# Reviewing a minibinder against a Sphingobium STAS/SEC14 domain protein

A helical leucine, touched by side chains from two binder helices, stood at the center of this site on a STAS/SEC14 domain-containing protein from Sphingobium. The binder was a helical miniprotein of 94 residues. All structures and binding effects were computed, not measured, and may be mistaken.

Target sequence: MRVFSPAARGHLAFEVRERDGCVRVFGAGLWSPDEAQAHFRALEQTILKLRRERAPVRVLVNLREAAVQTAQTADLMRTWTARIYRAADRVAVVCATTLLALQIRHVANVPNLATFQDVFLAEEWIGEPDPA

Starting design: SIFNAAELKKIKAMLQELLTAILSGDPAVMEKVADKILRDAPDMLKRMGKDPEQRKSLEQFLQLARAQRANAAGDPEAVKAYERFEKIFEKALA

The two are predicted to dock like this:
């Protein structure tokens, strides 16, 4: 049984950190539109549950192993991120390249989103108090 | 990084122009951008293949162009344009 997918294959998954409810997404490779759709559907249900318990939500998206996504997958990202996130939420996206960060900033319609190359800077930003 | 600040600014602009063209799927837009990049930045592309961060960007463009070409199988002019981009990126990475 493989412990995790090879880096060249598309993979997209998330978990919720129990101690603070932070949603932690991991993405690698190129995702099919079907995989992206399934991921966002499950993510939406989880975020709705967290809002009832711990609103607002904080999400760390680790895309250091991810490729730049195709136009079709990018359109799904735009649609779902606009649907899922609200102004009080905070989303940090870790990108290995300027190129991926450019795509994320173009397609992710999230009111409070920032991109980082360094996972520790992303963690720090995610942990900051909400602005006044 | 082997690039100074002015060069990095030009690289960022070029990455954005390439990304927009490749994602558009429009053969005329893609061919125009390919012509421009080869005319204006052939040495820059070669140097990007030697820089760890910019090399990763070129690898991602190659992967993207291949995926977009597979999606464009019914449009021969788009396929030709994607194949041209693949060759450009392969050469820079060689």
């Amino acid at each position: 049984m493989r412990v995790f997918s090879p880096a060249a294959r598309g993979h997209l998954a998330f978990e919720v950190r129990e101690r603070d409810g932070c949603v932690r997404v991991f993405g690698a490779g190129l995702w099919s539109p079907d995989e992206a759709q399934a991921h966002f559907r499950a993510l939406e249900q989880t975020i709705l549950k967290l809002r009832r318990e711990r609103a607002p939500v904080r999400v760390l998206v680790n895309l250091r192993e991810a490729a730049v996504q195709t136009a079709q997958t990018a359109d799904l990202m735009r649609t779902w991120t606009a649907r899922i996130y609200r102004a009080a939420d905070r989303v940090a996206v870790v990108c290995a390249t300027t190129l991926l960060a450019l795509q994320i900033r173009h397609v992710a319609n999230v009111p409070n989103l920032a991109t980082f190359q360094d996972v520790f800077l992303a963690e720090e930003w995610i942990g900051e108090p909400d602005p006044a | 990084s082997i690039f100074n600040a002015a060069e990095l600014k030009k690289i960022k602009a070029m990455l954005q122009e390439l990304l927009t063209a490749i994602l558009s799927g429009d053969p005329a837009v893609m061919e125009k951008v390919a012509d421009k990049i080869l005319r204006d930045a052939p040495d820059m592309l070669k140097r990007m293949g030697k820089d760890p961060e910019q090399r990763k960007s070129l690898e991602q463009f190659l992967q993207l162009a291949r995926a977009q070409r597979a999606n464009a199988a019914g449009d021969p002019e788009a396929v030709k344009a994607y194949e041209r981009f693949e060759k450009i990126f392969e050469k820079a990475l060689a």

That leucine was target Leu99. Binder helix 1 met it and its neighbors Thr98, Leu102 and Gln103, while helix 3 ran past it to the target stretch from Ala66 to Ala71. Every mutation was made in the binder, and each round was built on and compared with the running best, initially the starting design.

## Helices 1 and 3 across the site

In round 1, Leu64→Val + Gln68→Tyr was strongly disfavored by the calculation. These helix 3 residues had held adjacent spots, Leu64 against target Thr70 and Gln68 hydrogen-bonded to the backbone of target Ala71. The variant could not be placed reliably. Valine may have fallen short, or the rigid tyrosine may have failed to reproduce the amide's bond.

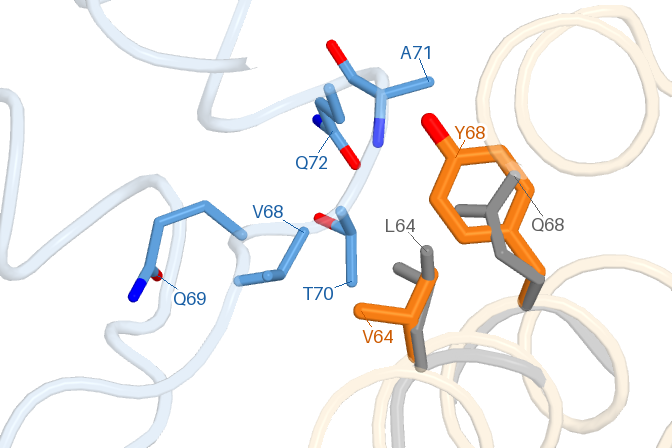
Gln68→Tyr and Leu64→Val laid onto the earlier pose near target Thr70 and Ala71, with old side chains gray, new ones orange and target residues blue. The close-ups each come from a single predicted structure, whose polar contacts are dashed; some don't hold up in repeat predictions, and the text doesn't count them.

Round 2 tried Leu15→Glu + Ser57→Thr + Gln63→Ile, and predicted affinity fell. Binder Leu15 had rested on target Thr98, which glutamate only grazed. Thr57 kept serine's contact with target Leu99, and Ile63 found new packing against target Phe4, Pro6 and Leu30. Elsewhere, the binder lost a hydrogen bond to target Thr98 and packing on Thr97 and Thr70. The gain at the edge apparently did not repay losses nearer the center.

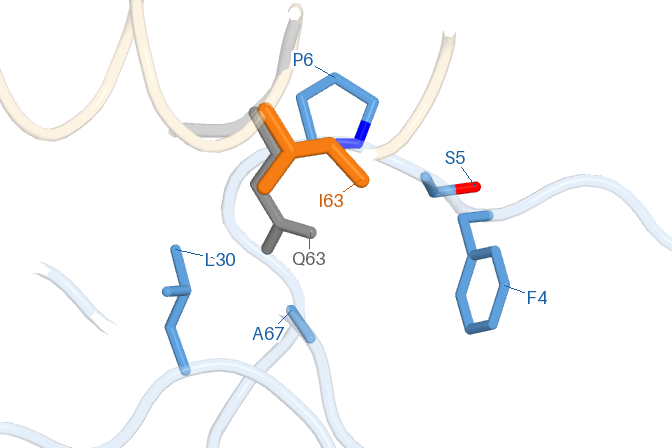
Gln63→Ile beside target Phe4, Pro6, Leu30 and Ala67.

Phe61→Tyr + Leu64→Ser, in round 3, was predicted to impair binding severely. Binder Phe61 had lain against target Leu99 and Leu64 against target Thr70, and no dependable complex emerged without them. Both mutations added a hydroxyl where the binder had been nonpolar, which can be costly if it is buried without a partner.

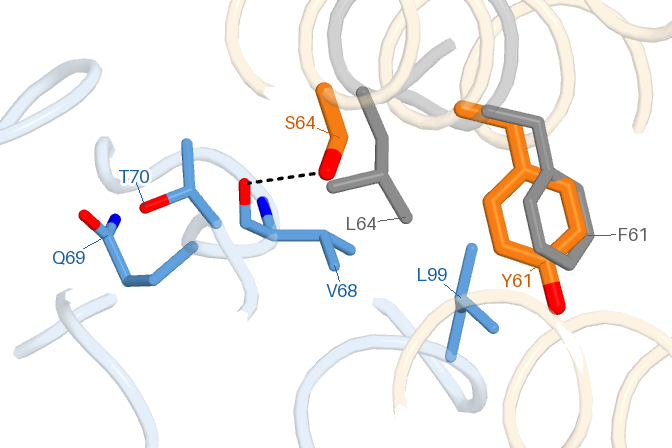
Leu64→Ser and Phe61→Tyr with target Val68, Thr70 and Leu99.

With Lys12→Glu + Gly49→Ala + Gln63→Ala in round 4, predicted binding was greatly reduced. On helix 1, Glu12 kept lysine's contact with target Leu102 and turned a like-charge encounter with target Arg105 into a salt bridge. Ala63 gave up only faint contacts with target Leu30 and Ala67, and position 49 stayed off the interface. These contacts did not explain the drop, though the end of helix 2 may have needed glycine's flexibility.

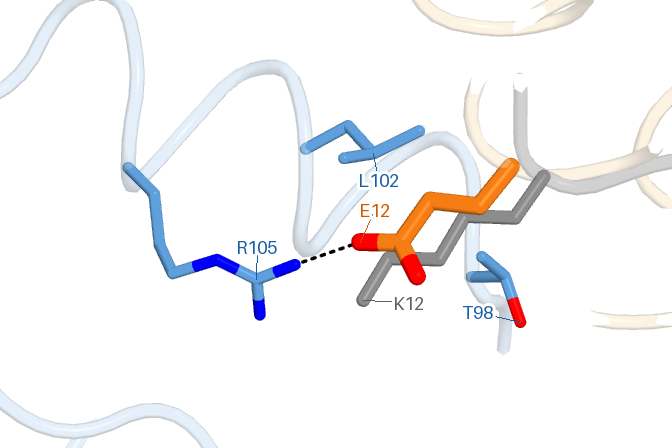
Lys12→Glu near target Thr98, Leu102 and Arg105.

Round 5 introduced Phe61→Ile + Gln63→Trp, which the calculation heavily disfavored. The aromatic ring beside target Leu99 gave way to a branched side chain, and a bulky indole replaced a glutamine that had brushed target Leu30 and Ala67. Crowding was one possibility, but the binder's position was too uncertain to tell.

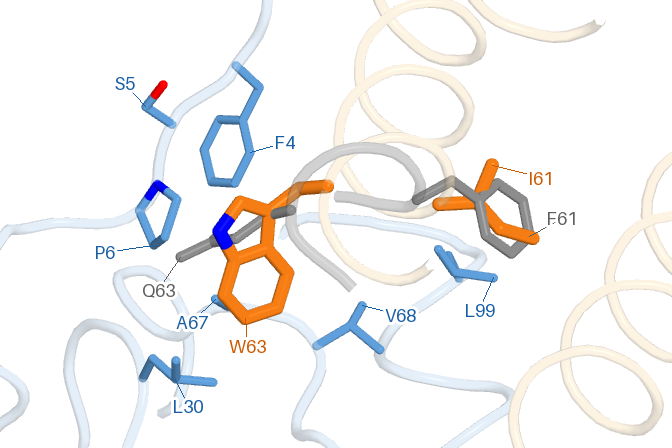
Gln63→Trp and Phe61→Ile with target Leu30, Ala67 and Leu99.

After Leu15→Trp + Leu19→Tyr + Gln68→Ile in round 6, predicted affinity fell steeply. The two helix 1 leucines had covered target Thr98, Leu99 and Gln103, where large rings may not have fitted. Isoleucine also had no side-chain group to bond with the backbone of target Ala71. No convincing arrangement of the complex was found.

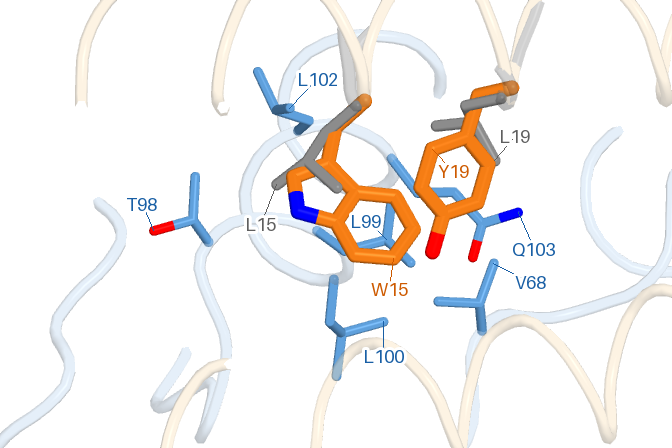
Leu19→Tyr and Leu15→Trp overlaid on the earlier pose near target Thr98, Leu99 and Gln103.

In round 7, Lys12→Glu + Leu64→Gly was predicted to diminish binding sharply. Without a reliable model, any pairing of Glu12 with target Arg105 remained unconfirmed. Glycine removed the side chain that had met target Thr70 and probably loosened helix 3. Three replacements of binder Leu64 had now fared badly, though none was tested alone.

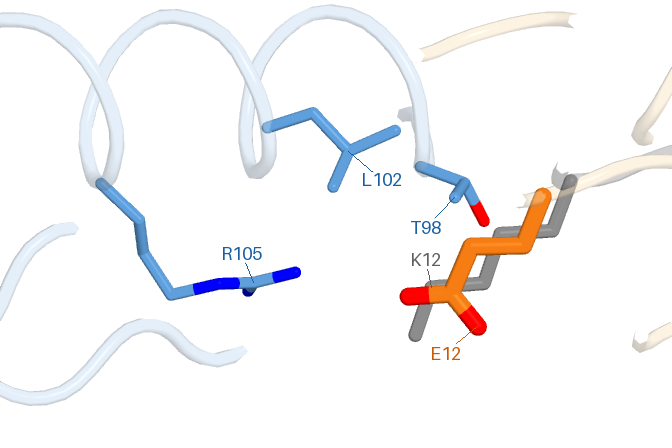
Lys12→Glu alongside target Leu102 and Arg105.

Round 8 combined Gln16→Ala + Phe61→Tyr + Gln63→Ser, and predicted binding was much reduced. Binder Gln16 had only skimmed target Leu102, as Gln63 had target Leu30 and Ala67, so the firmest contact altered was that of Phe61 with target Leu99. Both tyrosine variants lacked a settled binding mode, suggesting that the hydroxyl suited this nonpolar spot poorly. The starting design remained the running best.

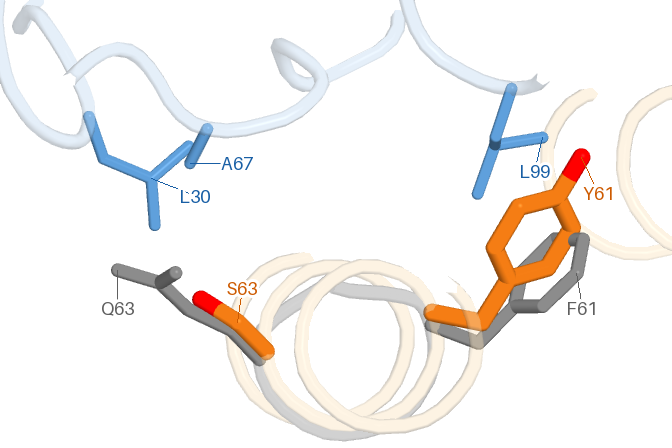
Phe61→Tyr and Gln63→Ser set on the earlier pose with target Leu30, Ala67 and Leu99.

## The target backbone at Leu99 and Ala71

In round 9, Asp51→Glu + Ser57→Asn was predicted to improve binding, and both mutations entered the running best. Binder Ser57 had simply rested against target Leu99, whereas Asn57 also hydrogen-bonded to its backbone. Binder Gln60 moved a hydrogen bond from target Thr97 to the Val68 backbone, and binder Leu64 shifted from target Thr70 to Val68. Since loop position 51 made no lasting contact, the longer reach of asparagine was the likelier cause.

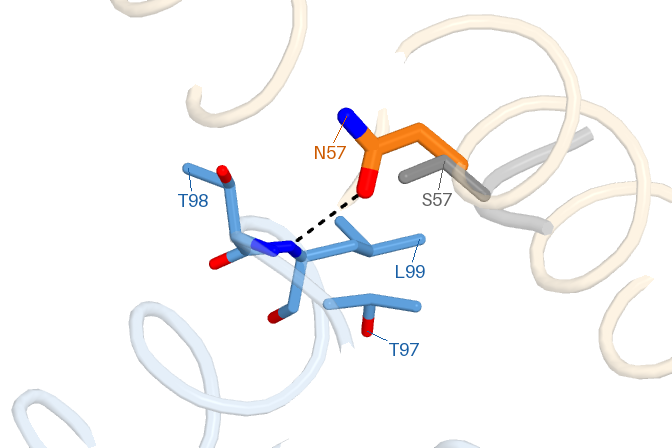
Ser57→Asn beside target Thr97, Thr98 and Leu99.

Lys56→Asn + Asn57→Arg + Gln60→Phe followed in round 10 and was strongly disfavored by the calculation. Binder Lys56 had hardly reached target Thr97, but Asn57 and Gln60 had bonded to the target backbone at Leu99 and Val68. Exchanging both amides for larger groups plausibly removed those anchors, and the variant had no trustworthy placement.

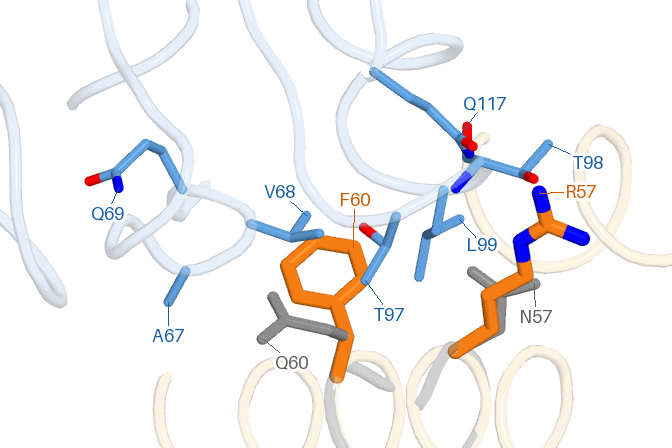
Gln60→Phe and Asn57→Arg laid onto the earlier pose near target Val68, Thr97 and Leu99.

Round 11 brought Leu23→Asn + Met44→Glu + Ala67→Val, and predicted affinity fell. On helix 1, Leu23 had covered target Thr70 and Ala71. Asn23 kept only Ala71 and bonded to its backbone, while binder Gln68 lost its own bond there, so packing seemed to have been spent on a mere exchange of partners. Binder Val67 scarcely met the target, and Glu44 stayed clear of it, although its charge could have disturbed the fold.

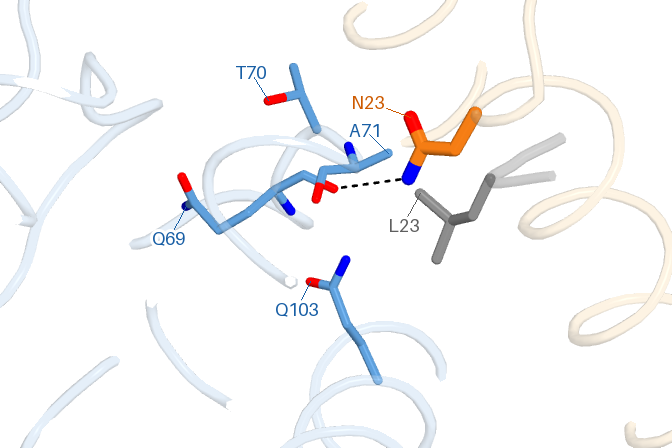
Leu23→Asn with target Thr70 and Ala71.

For Glu51→Asp + Asn57→Ser + Phe89→Leu in round 12, predicted binding was far lower. This undid round 9, removing the amide that bonded to target Leu99, and shrank a helix 4 residue outside the interface. The variant differed from the starting design only at position 89, yet could not be positioned with confidence, hinting that Phe89 supported the binder's fold.

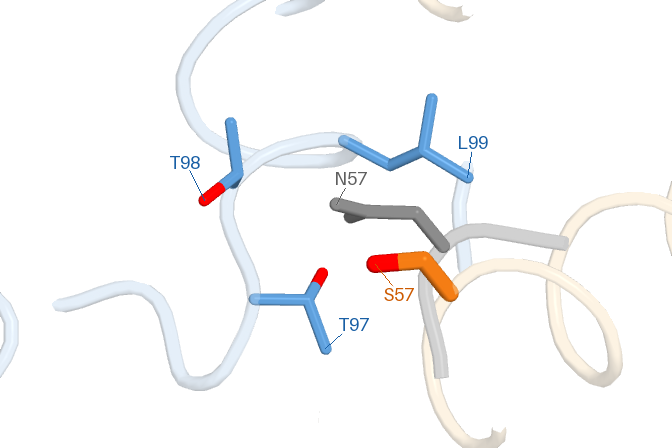
Asn57→Ser next to target Thr97, Thr98 and Leu99.

## The periphery and the surface around target Val68 and Thr97

Asp26→Lys + Leu38→Glu left predicted binding essentially unchanged in round 13. Neither the loop position nor the helix 2 position engaged the target before or after, which probably explained the tolerance of new charges. Binder Leu19 lost its contact with target Leu102, and the mutations were not kept.

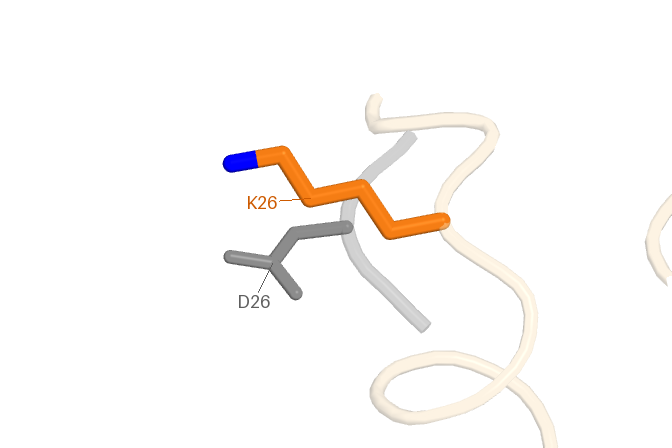
Asp26→Lys, with no target residue close enough to be drawn.

Round 14 tested Gln16→Phe + Gln60→Leu, and predicted affinity held about level. Binder Gln16 had touched target Leu102 and hydrogen-bonded to target His106, while phenylalanine just leaned on the histidine. Leu60 gave up the backbone bond to target Val68 but lay against Ala67, Val68 and Thr97. Nonpolar contact may have offset the lost bonds. The running best stayed as it was.

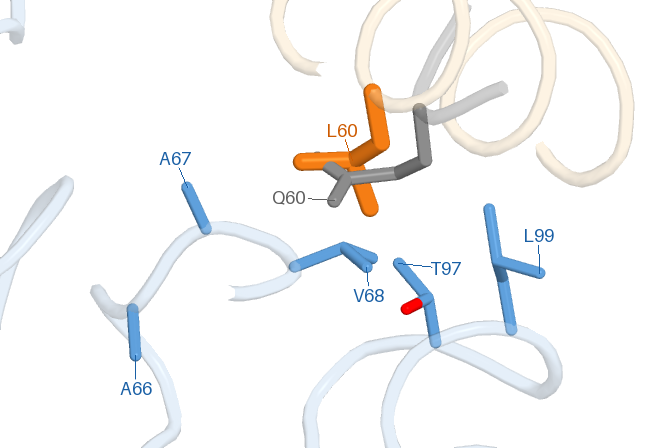
Gln60→Leu among target Ala67, Val68 and Thr97.

In round 15, Leu23→Met + Gln60→Lys + Gln68→Trp was predicted to impair binding greatly. Binder Leu23 and Gln68 had both engaged target Thr70 and Ala71, and Gln60 had held target Val68. No credible complex was obtained. Extra bulk near Ala71, or a charge against Val68, could have been responsible.

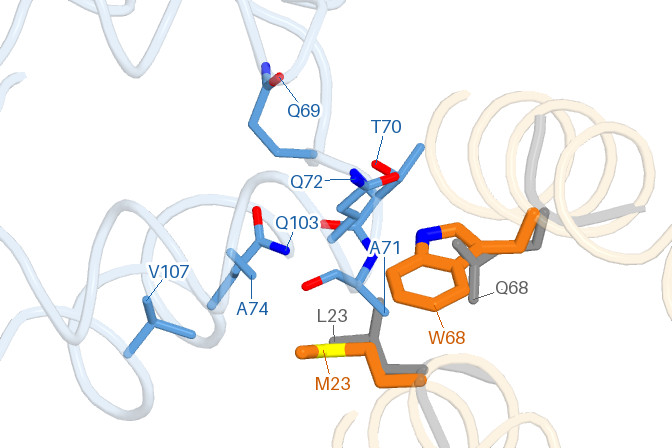
Gln68→Trp and Leu23→Met overlaid on the earlier pose near target Thr70, Ala71 and Gln72.

Gln16→Gly + Gln63→Glu, in round 16, was neither favored nor disfavored by the calculation and was not carried forward. Gly16 lost the bond to target His106 and most contact with Leu102, while Glu63 sat on target Leu30 as glutamine had. Binder Glu53 gained a bond to target Gln117, and Gln60 switched one from target Val68 to Thr97. As in round 14, the His106 bond appeared dispensable.

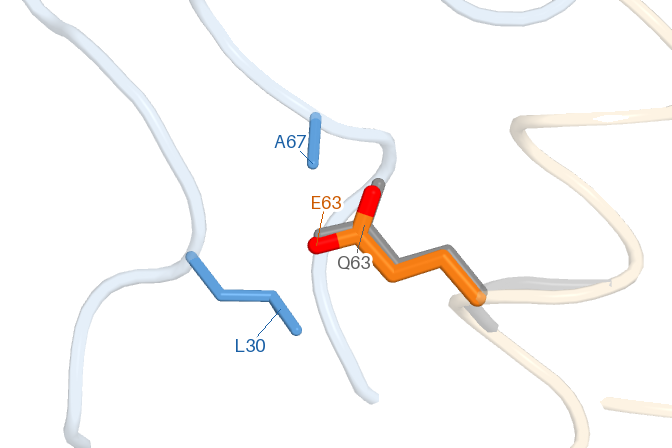
Gln63→Glu beside target Leu30 and Ala67.

Round 17 applied Ala28→Gly + Lys56→Leu + Phe61→Ala, and predicted affinity rose, making this the running best. Leu56 settled against target Thr97, which lysine had only grazed, and Gly28 remained off the interface. Ala61 kept little contact with target Leu99, but binder Leu15 now reached that residue. Binder Asn57 lost its packing there while keeping its backbone bond, and Gln60 traded its bond to target Val68 for one to Thr97. Better packing at position 56, or room freed at 61, may have helped the helices seat, but neither was isolated.

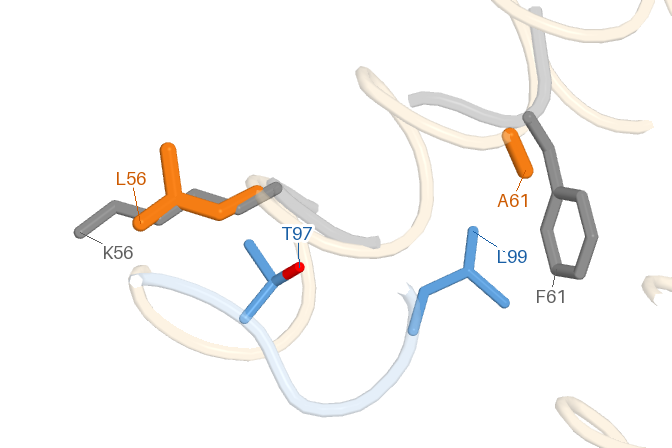
Lys56→Leu and Phe61→Ala with target Thr97 and Leu99.

## The interface as a whole

The round 17 design was the best overall, with a confidently modelled interface and predicted binding far better than at the start. It carried Ala28→Gly + Asp51→Glu + Lys56→Leu + Ser57→Asn + Phe61→Ala.

Final design: SIFNAAELKKIKAMLQELLTAILSGDPGVMEKVADKILRDAPDMLKRMGKEPEQRLNLEQALQLARAQRANAAGDPEAVKAYERFEKIFEKALA

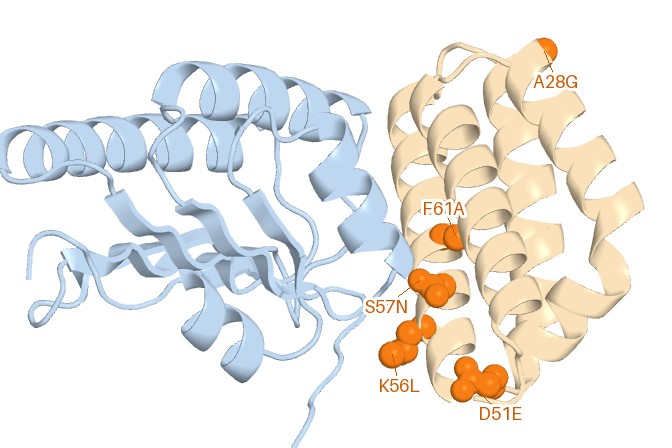
The whole final complex, with the target pale blue, the binder pale orange and side chains that differ from the start as orange spheres.

The predictions favored leucines for packing and amides for reaching the target's backbone. On helix 1, Leu15 and Leu19 covered the target helix around Leu99, and Leu23 met target Thr70 and Ala71. On helix 3, Leu56 and Leu64 lay against target Thr97 and Val68. Binder Asn57 bonded to the target backbone at Thr98 and Leu99, Gln60 at Ala66, and Gln68 at Ala71. Position 16 was permissive, and leucine was tolerated at 60, as was glutamate at 63.

The calculation disfavored variants with large aromatics at binder positions 15, 19 or 68, polar replacements for Leu15 or Leu23, or smaller residues at 64. At 61, alanine accompanied a predicted gain, whereas tyrosine and isoleucine accompanied large losses. A salt bridge to target Arg105 did not rescue its variant, and Gly49 and Phe89 merited caution despite lying off the interface. Because every round combined mutations, these preferences for single positions remained inferences.